Fitting a nanobody to a helical surface of a Wphvirus protein

The helical site on the WAC domain-containing protein from Wphvirus poses a mixed chemical problem: a binder must cover exposed hydrophobic side chains while accommodating the acidic and basic residues beside them.

Target sequence: MKDYLDIKEEVLVDKIAAVKEQMDLCTDKDVRAHLIEIRAKHLRELYRIIERKERFRRYEDYTC

Starting nanobody: DVQLVESGGGLVQPGGSLRLSCAASGFTFRSYIMSWFRQAPGKEREFIGAIIPAIDFSYYADSEKGRFTISRDNSKNTLYLQMNSLRPEDTAVYYCAARGVGSSGGPSGYRYWGQGTLVTVSS

A model of the two together, with the target as the first chain:
């Protein structure tokens, strides 16, 4: 079932994919550098979401 | 739709290296997160790492950082796990698995699983 973290993961993956498509179409060096930075920001956020999802599931297994 | 078949397991000496393969069929990469898990005798299934093909992003459990690398070959629709500096505690059945982007995390969120391949690290 989807919850807040599941939705955030889906949205972030979509955002990152869109930036990647823009990077693939762009040859301007300065624009690509900006797109790389945007992608990196979204990837860091995605990593935090995924880490929270993984940790939450482990607590569920641990409780009585 | 989705079929996952692991291969490449076997007996290897401590300090050695091994590359596992996971042949996938019946899916498109855009909608899936592909992961490796392992299960040592008497233990719970443990997450190793994952790749999200749609965005070319991989990540790893903190405990496996630096020794294992996940990669893929799109032409063969195959996922790889390169394991280096192997130790006896790495002995386990290794599984590849697939879940949808936005699905639950952890093992219960993975819809498709391979049968597993045994890796034994022993002198």
């Amino acid at each position: 079932m989807k919850d807040y973290l599941d939705i955030k993961e889906e949205v972030l993956v979509d955002k990152i994919a869109a930036v990647k498509e823009q990077m693939d179409l762009c040859t301007d060096k300065d624009v690509r550098a900006h797109l790389i930075e945007i992608r990196a920001k979204h990837l860091r956020e995605l990593y935090r979401i995924i880490e929270r999802k993984e940790r939450f599931r482990r607590y569920e297994d641990y409780t009585c | 739709d989705v079929q996952l078949v692991e291969s490449g397991g076997g007996l290897v000496q401590p300090g050695g290296s091994l590359r596992l393969s996971c042949a996938a069929s019946g899916f498109t990469f855009r909608s899936y997160i592909m992961s490796w898990f392992r299960q040592a005798p008497g233990k719970e299934r443990e997450f190793i790492g994952a790749i999200i093909p749609a965005i070319d992003f991989s990540y790893y459990a903190d405990s496996e950082k630096g020794r294992f690398t996940i990669s893929r070959d799109n032409s063969k629709n195959t996922l790889y796990l390169q394991m280096n500096s192997l130790r006896p505690e790495d002995t386990a059945v290794y599984y590849c698995a697939a879940r949808g982007v936005g699905s639950s995390g952890g093992p219960s969120g993975y819809r498709y699983w391979g049968q597993g391949t045994l890796v034994t690290v022993s002198s």

Numbering is sequential along each chain, not by antibody convention. All structures and outcomes here are computed predictions about the interface, not measurements.

Initially, the binder's CDR2 loop covers hydrophobic target residues, including Val13, Ile16, Leu43 and Tyr47, while CDR3 meets the charged Glu9, Lys53 and Arg57. Each variant makes replacements in the incumbent, the best binder so far.

1. Compared with the incumbent, the binder carrying Ile33Lys, Ile55Phe and Gly102Tyr shows a large predicted loss of affinity. Binder Ile55 in CDR2 originally rests against target Val13, Ile16 and Ala17, and the Gly102 backbone in CDR3 hydrogen-bonds to target Glu9. Aromatic rings may crowd both sites, but the variant cannot be placed reliably.

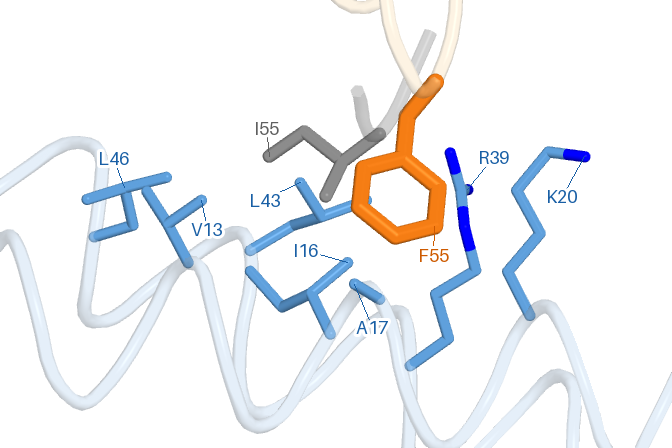
Ile55Phe is overlaid on the earlier pose near target Val13, Ile16 and Ala17, with the old side chain gray, the new orange and the target blue. In every panel, a dashed line is a polar contact in that particular model; only those that persist from model to model count as bonds in the text.

2. If Val101Ile, Gly105Ser and Gly106Thr enter CDR3, the predicted verdict is improvement. Ser105 and Thr106 lie against target Lys53 and Arg57, which the glycines only graze. This may outweigh the lost contacts of binder Ile101 with target Glu10 and framework Phe47 with target Glu54. All three replacements are kept.

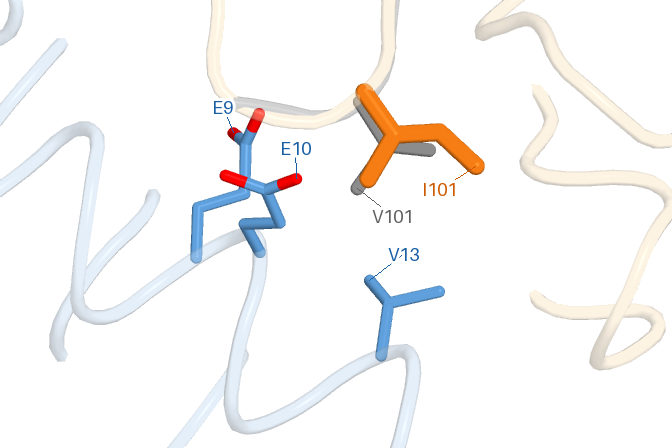
Val101Ile is shown with target Glu9, Glu10 and Val13.

3. The Ser31Lys, Ile101Val and Pro107Glu variant is computed to bind better and becomes the incumbent. Val101 regains target Glu10, although binder Phe57 loses target Leu46 and binder Thr106 eases off target Arg57. Neither Lys31 nor Glu107 has a stable partner, so the contacts explain the gain only partly.

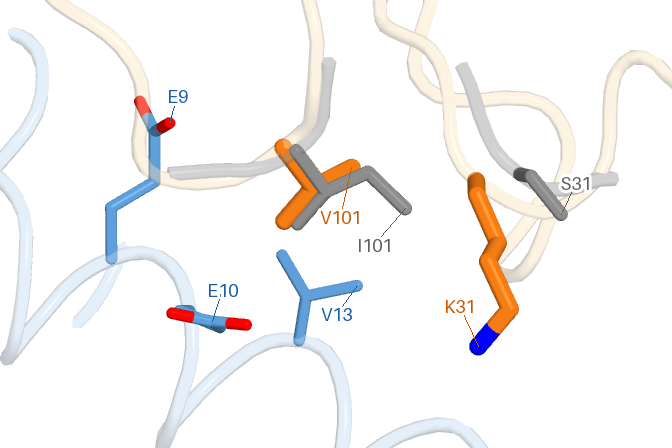
Ile101Val and Ser31Lys are shown with target Glu9, Glu10 and Val13.

4. With Ser105Arg, Thr106Gly and Glu107Thr, the binder is predicted to underperform the incumbent by far. No dependable complex emerges. The incumbent's Ser105 hydrogen-bonds to the backbone of target Lys53; arginine may break that bond while bringing positive charge to a basic patch.

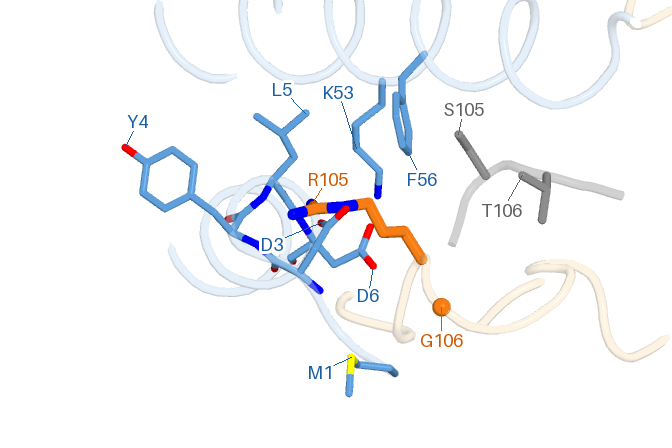
Ser105Arg and Thr106Gly are overlaid on the earlier pose with target Asp6, Lys53 and Phe56.

5. With Ile55Phe, Ser103Asn and Ser105Asp, modelled engagement of the target is far worse. Both CDR3 serines hydrogen-bond to target Lys53 in the incumbent. The new geometry is uncertain, so either disturbing those bonds or enlarging binder residue 55 could be responsible.

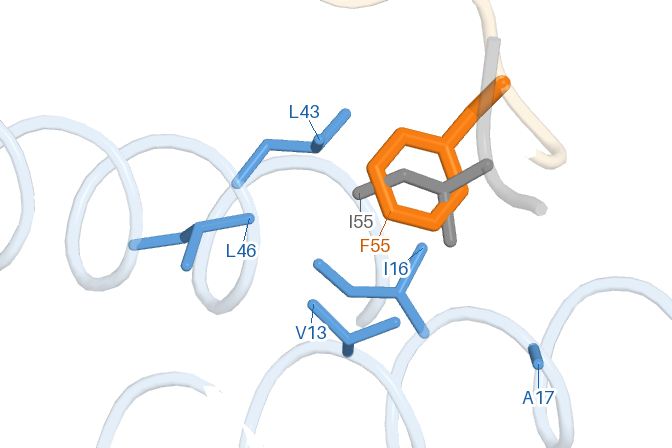
Ile55Phe is shown with target Val13, Ile16 and Ala17.

6. With Ala54Trp, Ile55Met, Phe57Ile and Gly102Arg, the predicted hold on the target loosens greatly. Much of CDR2's hydrophobic face changes at once, including the ring covering target Leu43, Tyr47 and Ile50. Remaining hydrophobic may not preserve the fit, though no credible arrangement is available to confirm this.

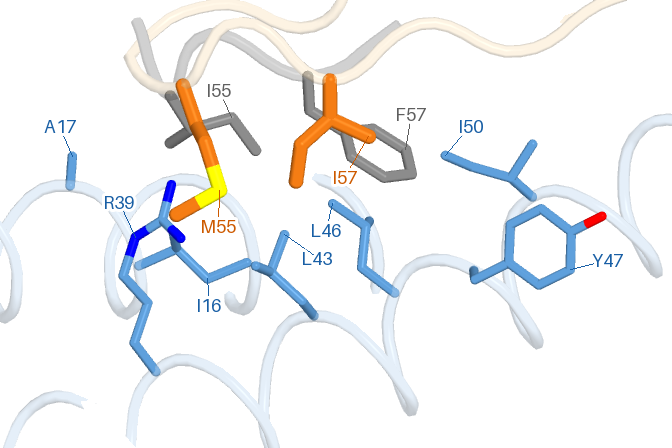
Ile55Met and Phe57Ile are overlaid on the earlier pose with target Ile16, Leu43 and Tyr47.

7. Relative to the incumbent, the binder carrying Tyr59Val, Gly102Gln and Ser105Glu shows a steep drop in computed affinity. Its position on the target is unresolved. Valine may be too short to reach target Ile50 as binder Tyr59 does, and the other replacements alter hydrogen-bonding positions in CDR3.

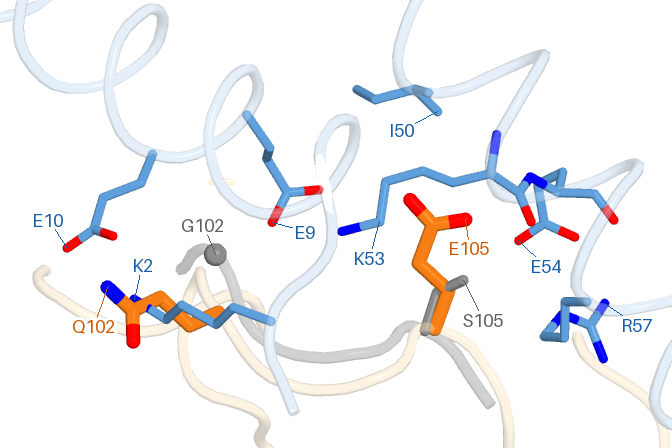
Gly102Gln and Ser105Glu are overlaid on the earlier pose with target Glu9, Lys53 and Glu54.

8. If Arg99Phe, Gly102Ala and Ser105Arg are introduced, the expected verdict is severe impairment. Binder Arg99 in CDR3 forms a salt bridge with target Glu9, which uncharged phenylalanine cannot reproduce. That loss is a plausible contributor, but the variant yields no trustworthy structure.

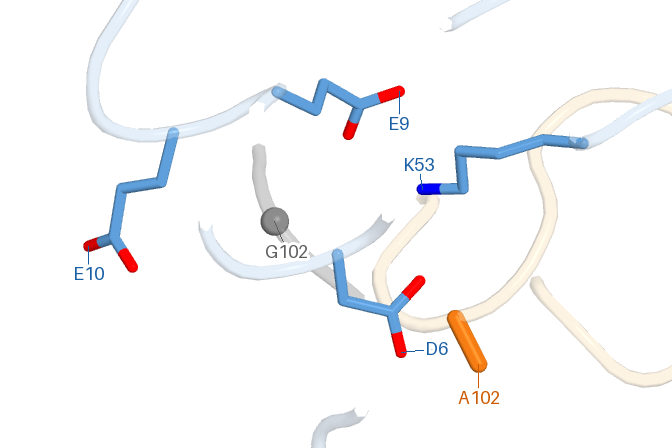
Gly102Ala is overlaid on the earlier pose with target Asp6, Glu9 and Glu10.

9. Set against the incumbent, the Lys31Ser, Ile33Val, Pro53Val and Ser103Gly variant is about equal in predicted binding and is not adopted. The first three positions have little or no target contact. Gly103 keeps the hydrogen bond to target Lys53, which uses the binder's backbone and so needs no serine side chain.

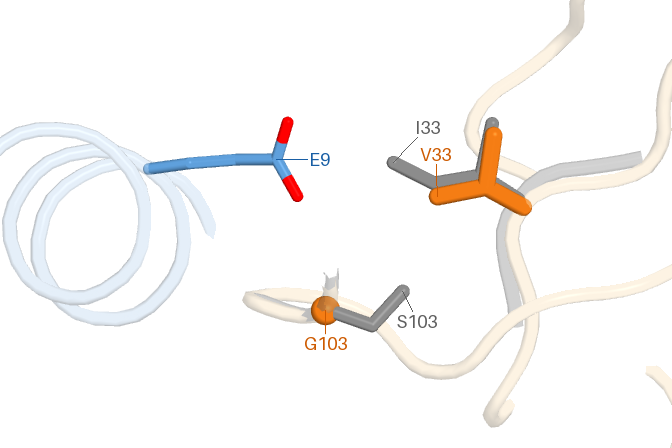
Ser103Gly and Ile33Val are shown with target Glu9.

10. With Ala54Pro, Ile55Leu and Tyr59Leu, the binder is predicted to fall far short of the incumbent. It finds no convincing placement. Leucine branches differently from isoleucine and may fit target Val13, Ile16 and Ala17 less well, but proline could also distort CDR2, and the ring against target Ile50 is gone.

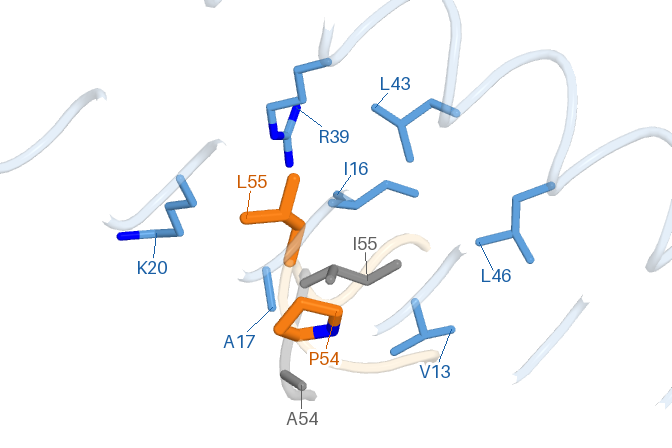
Ile55Leu and Ala54Pro are overlaid on the earlier pose with target Val13, Ile16 and Ala17.

11. With Ile33Val, Pro53Val, Phe57Val and Gly100Arg, predicted engagement improves, and all four replacements are carried forward. Val57 retains target Tyr47 but gives up Leu43 and Ile50, while binder Ile55 loses its backbone hydrogen bond to target Arg39. These contacts do not explain the gain. Arg100 only brushes target Glu9, though their opposite charges may help.

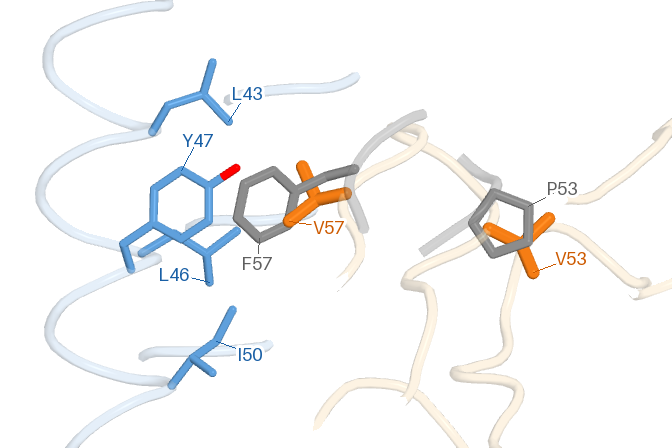
Phe57Val and Pro53Val are shown with target Leu43, Tyr47 and Ile50.

12. With Ile55Val, Gly102Ala and Ser104Asp, the modelled hold weakens sharply. The binding mode is unclear, but even these modest changes carry risks: valine offers less surface to the patch around target Val13, alanine restricts the backbone that bonds to target Glu9, and aspartate may repel nearby target Asp6.

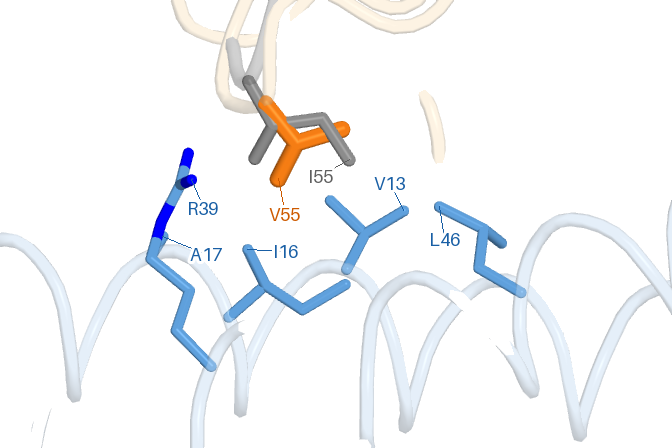
Ile55Val is shown with target Val13, Ile16 and Ala17.

13. Beside the incumbent, the binder carrying Ser58Tyr, Arg99Ser and Gly102Gln shows much lower predicted affinity. No well-defined complex results. Serine removes the salt bridge to target Glu9, and glutamine may disturb the backbone hydrogen bond to that same residue.

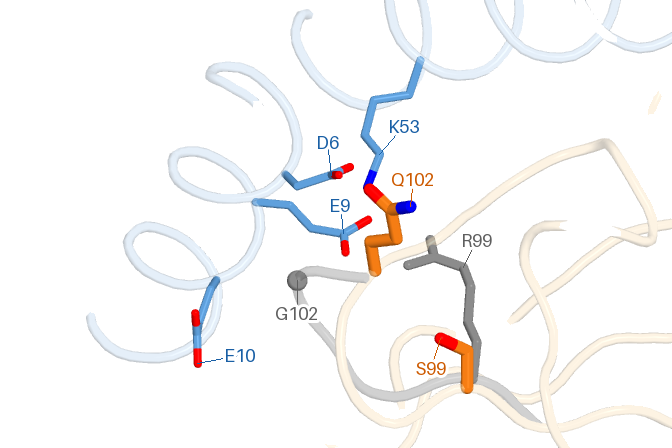
Gly102Gln and Arg99Ser are overlaid on the earlier pose with target Glu9 and Lys53.

14. If Val57Phe, Arg100Ser, Thr106Gly and Arg111Gln are introduced, the computed verdict is impairment. Phe57 recovers target Leu43 and Ile50, so broader contact does not guarantee improvement. Ser100 and Gly106 lose faint contacts with target Glu9 and Glu60, respectively, and removing two arginines may reduce attraction to the target's acidic residues.

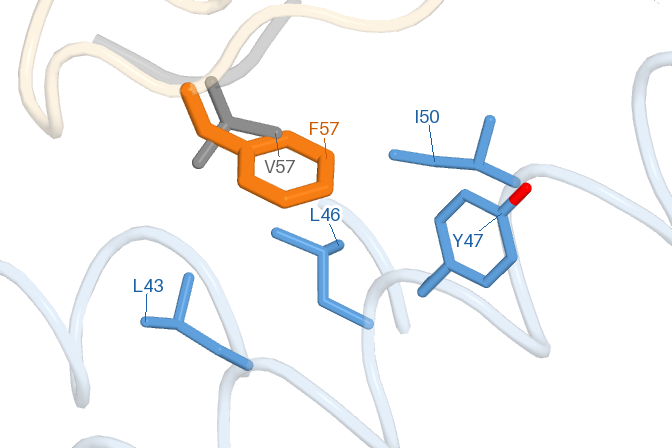
Val57Phe is shown with target Leu43, Tyr47 and Ile50.

15. The Ile55Tyr, Gly102Ser and Ser105Asp variant is far inferior to the incumbent in predicted binding. Its contacts cannot be assigned with confidence. Tyrosine brings bulk and a hydroxyl toward the nonpolar target Val13, Ile16 and Ala17, while serine may hinder a backbone shape that glycine allows.

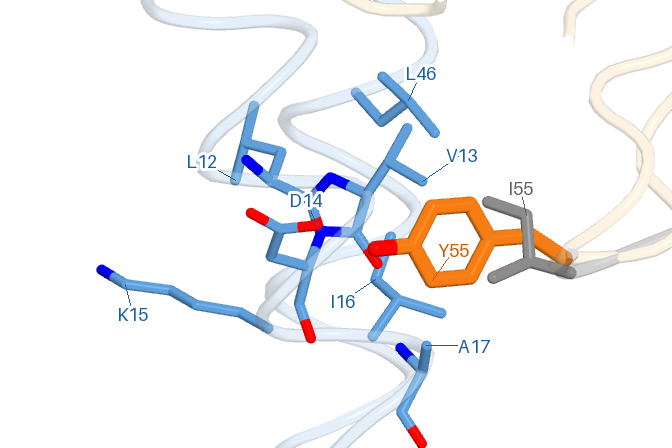
Ile55Tyr is overlaid on the earlier pose with target Val13, Ile16 and Ala17.

16. With Ser58Trp, Arg99Lys and Ser105Gln, the binder is expected to trail the incumbent badly. Its orientation is unsettled. Lysine keeps the charge but lacks arginine's forked hydrogen-bonding group for target Glu9. Alternatively, larger residues may not fit where the serines skim target Tyr47, Lys53 and Arg57.

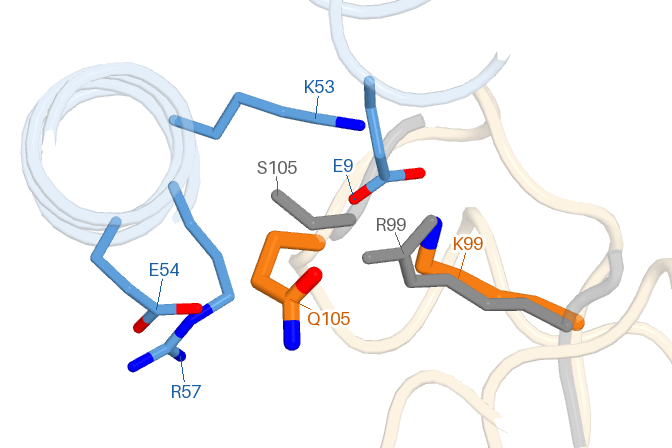
Ser105Gln and Arg99Lys are overlaid on the earlier pose with target Glu9, Lys53 and Arg57.

17. With Val57Phe, Ser105Leu, Thr106Gly and Glu107Ala, the target is predicted to be engaged far less well. CDR3 loses two hydroxyls and a negative charge from the stretch bordering target Lys53 and Arg57. Such a basic surface may prefer polar neighbors, although no reliable model shows the new contacts.

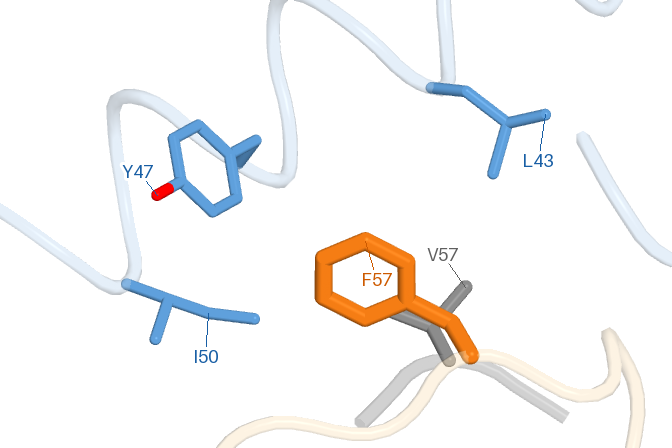
Val57Phe is shown with target Leu43, Tyr47 and Ile50.

18. With Val53Pro, Val57Phe, Ser105Gly and Thr106Gly, the computed hold loosens greatly. Yet Phe57 covers target Leu43, Leu46 and Tyr47, and binder Ile55 regains its backbone bond to target Arg39. The contacts leave the loss unexplained; the glycines may make CDR3 too flexible.

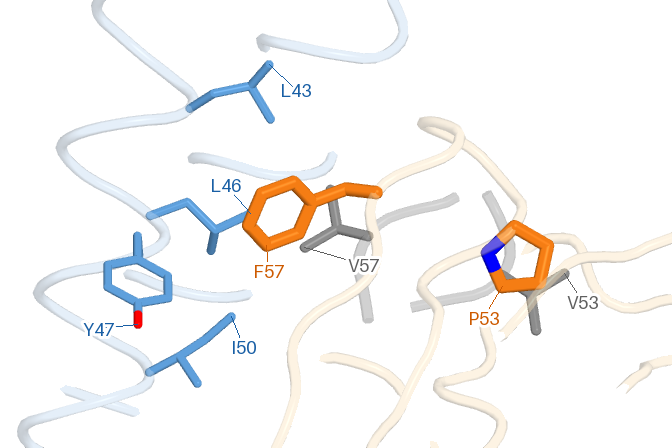
Val57Phe and Val53Pro are shown with target Leu43, Leu46 and Tyr47.

The best design overall is variant 11, predicted to bind far better than the start, with moderate confidence in its interface. It carries Ser31Lys, Ile33Val, Pro53Val, Phe57Val, Gly100Arg, Gly105Ser, Gly106Thr and Pro107Glu.

Final nanobody: DVQLVESGGGLVQPGGSLRLSCAASGFTFRKYVMSWFRQAPGKEREFIGAIIVAIDVSYYADSEKGRFTISRDNSKNTLYLQMNSLRPEDTAVYYCAARRVGSSSTESGYRYWGQGTLVTVSS

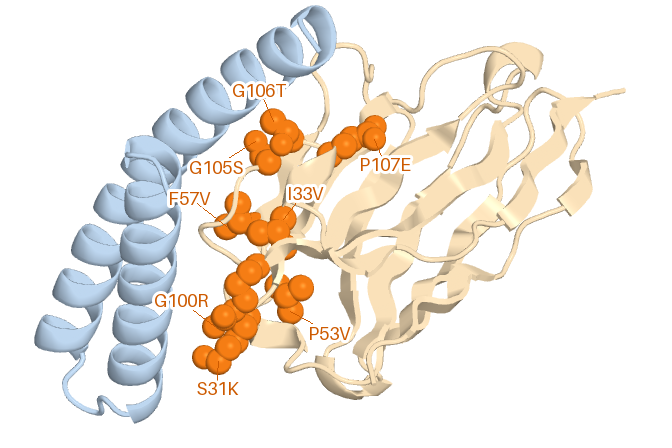
The final complex shows the target in pale blue, the binder in pale orange and side chains that differ from the start as orange spheres.

The predictions favor a hydrophobic CDR2 face: binder Ile52 and Ile55 on the patch around target Val13, Val57 on target Tyr47, and Tyr59 on target Ile50. In CDR3, they favor Arg99 and the Gly102 backbone bonding to target Glu9, compact Val101 against target Glu10 and Val13, and the backbone of residue 103 bonding to target Lys53. Small, polar Ser105 and Thr106 appear to suit the basic edge. Framework Phe47 contacts target Glu54 and Arg57, and framework Asp62 pairs with target Arg58.

The predictions disfavor every variant that replaces binder Ile55, Tyr59, Arg99, Gly102 or Ser105, even conservatively, and every one that restores Phe57 or Gly106. Because replacements always come in groups, these preferences are inferences. Together they favor preserving the aliphatic fit and the bonds to target Glu9 over adding bulk for more contact.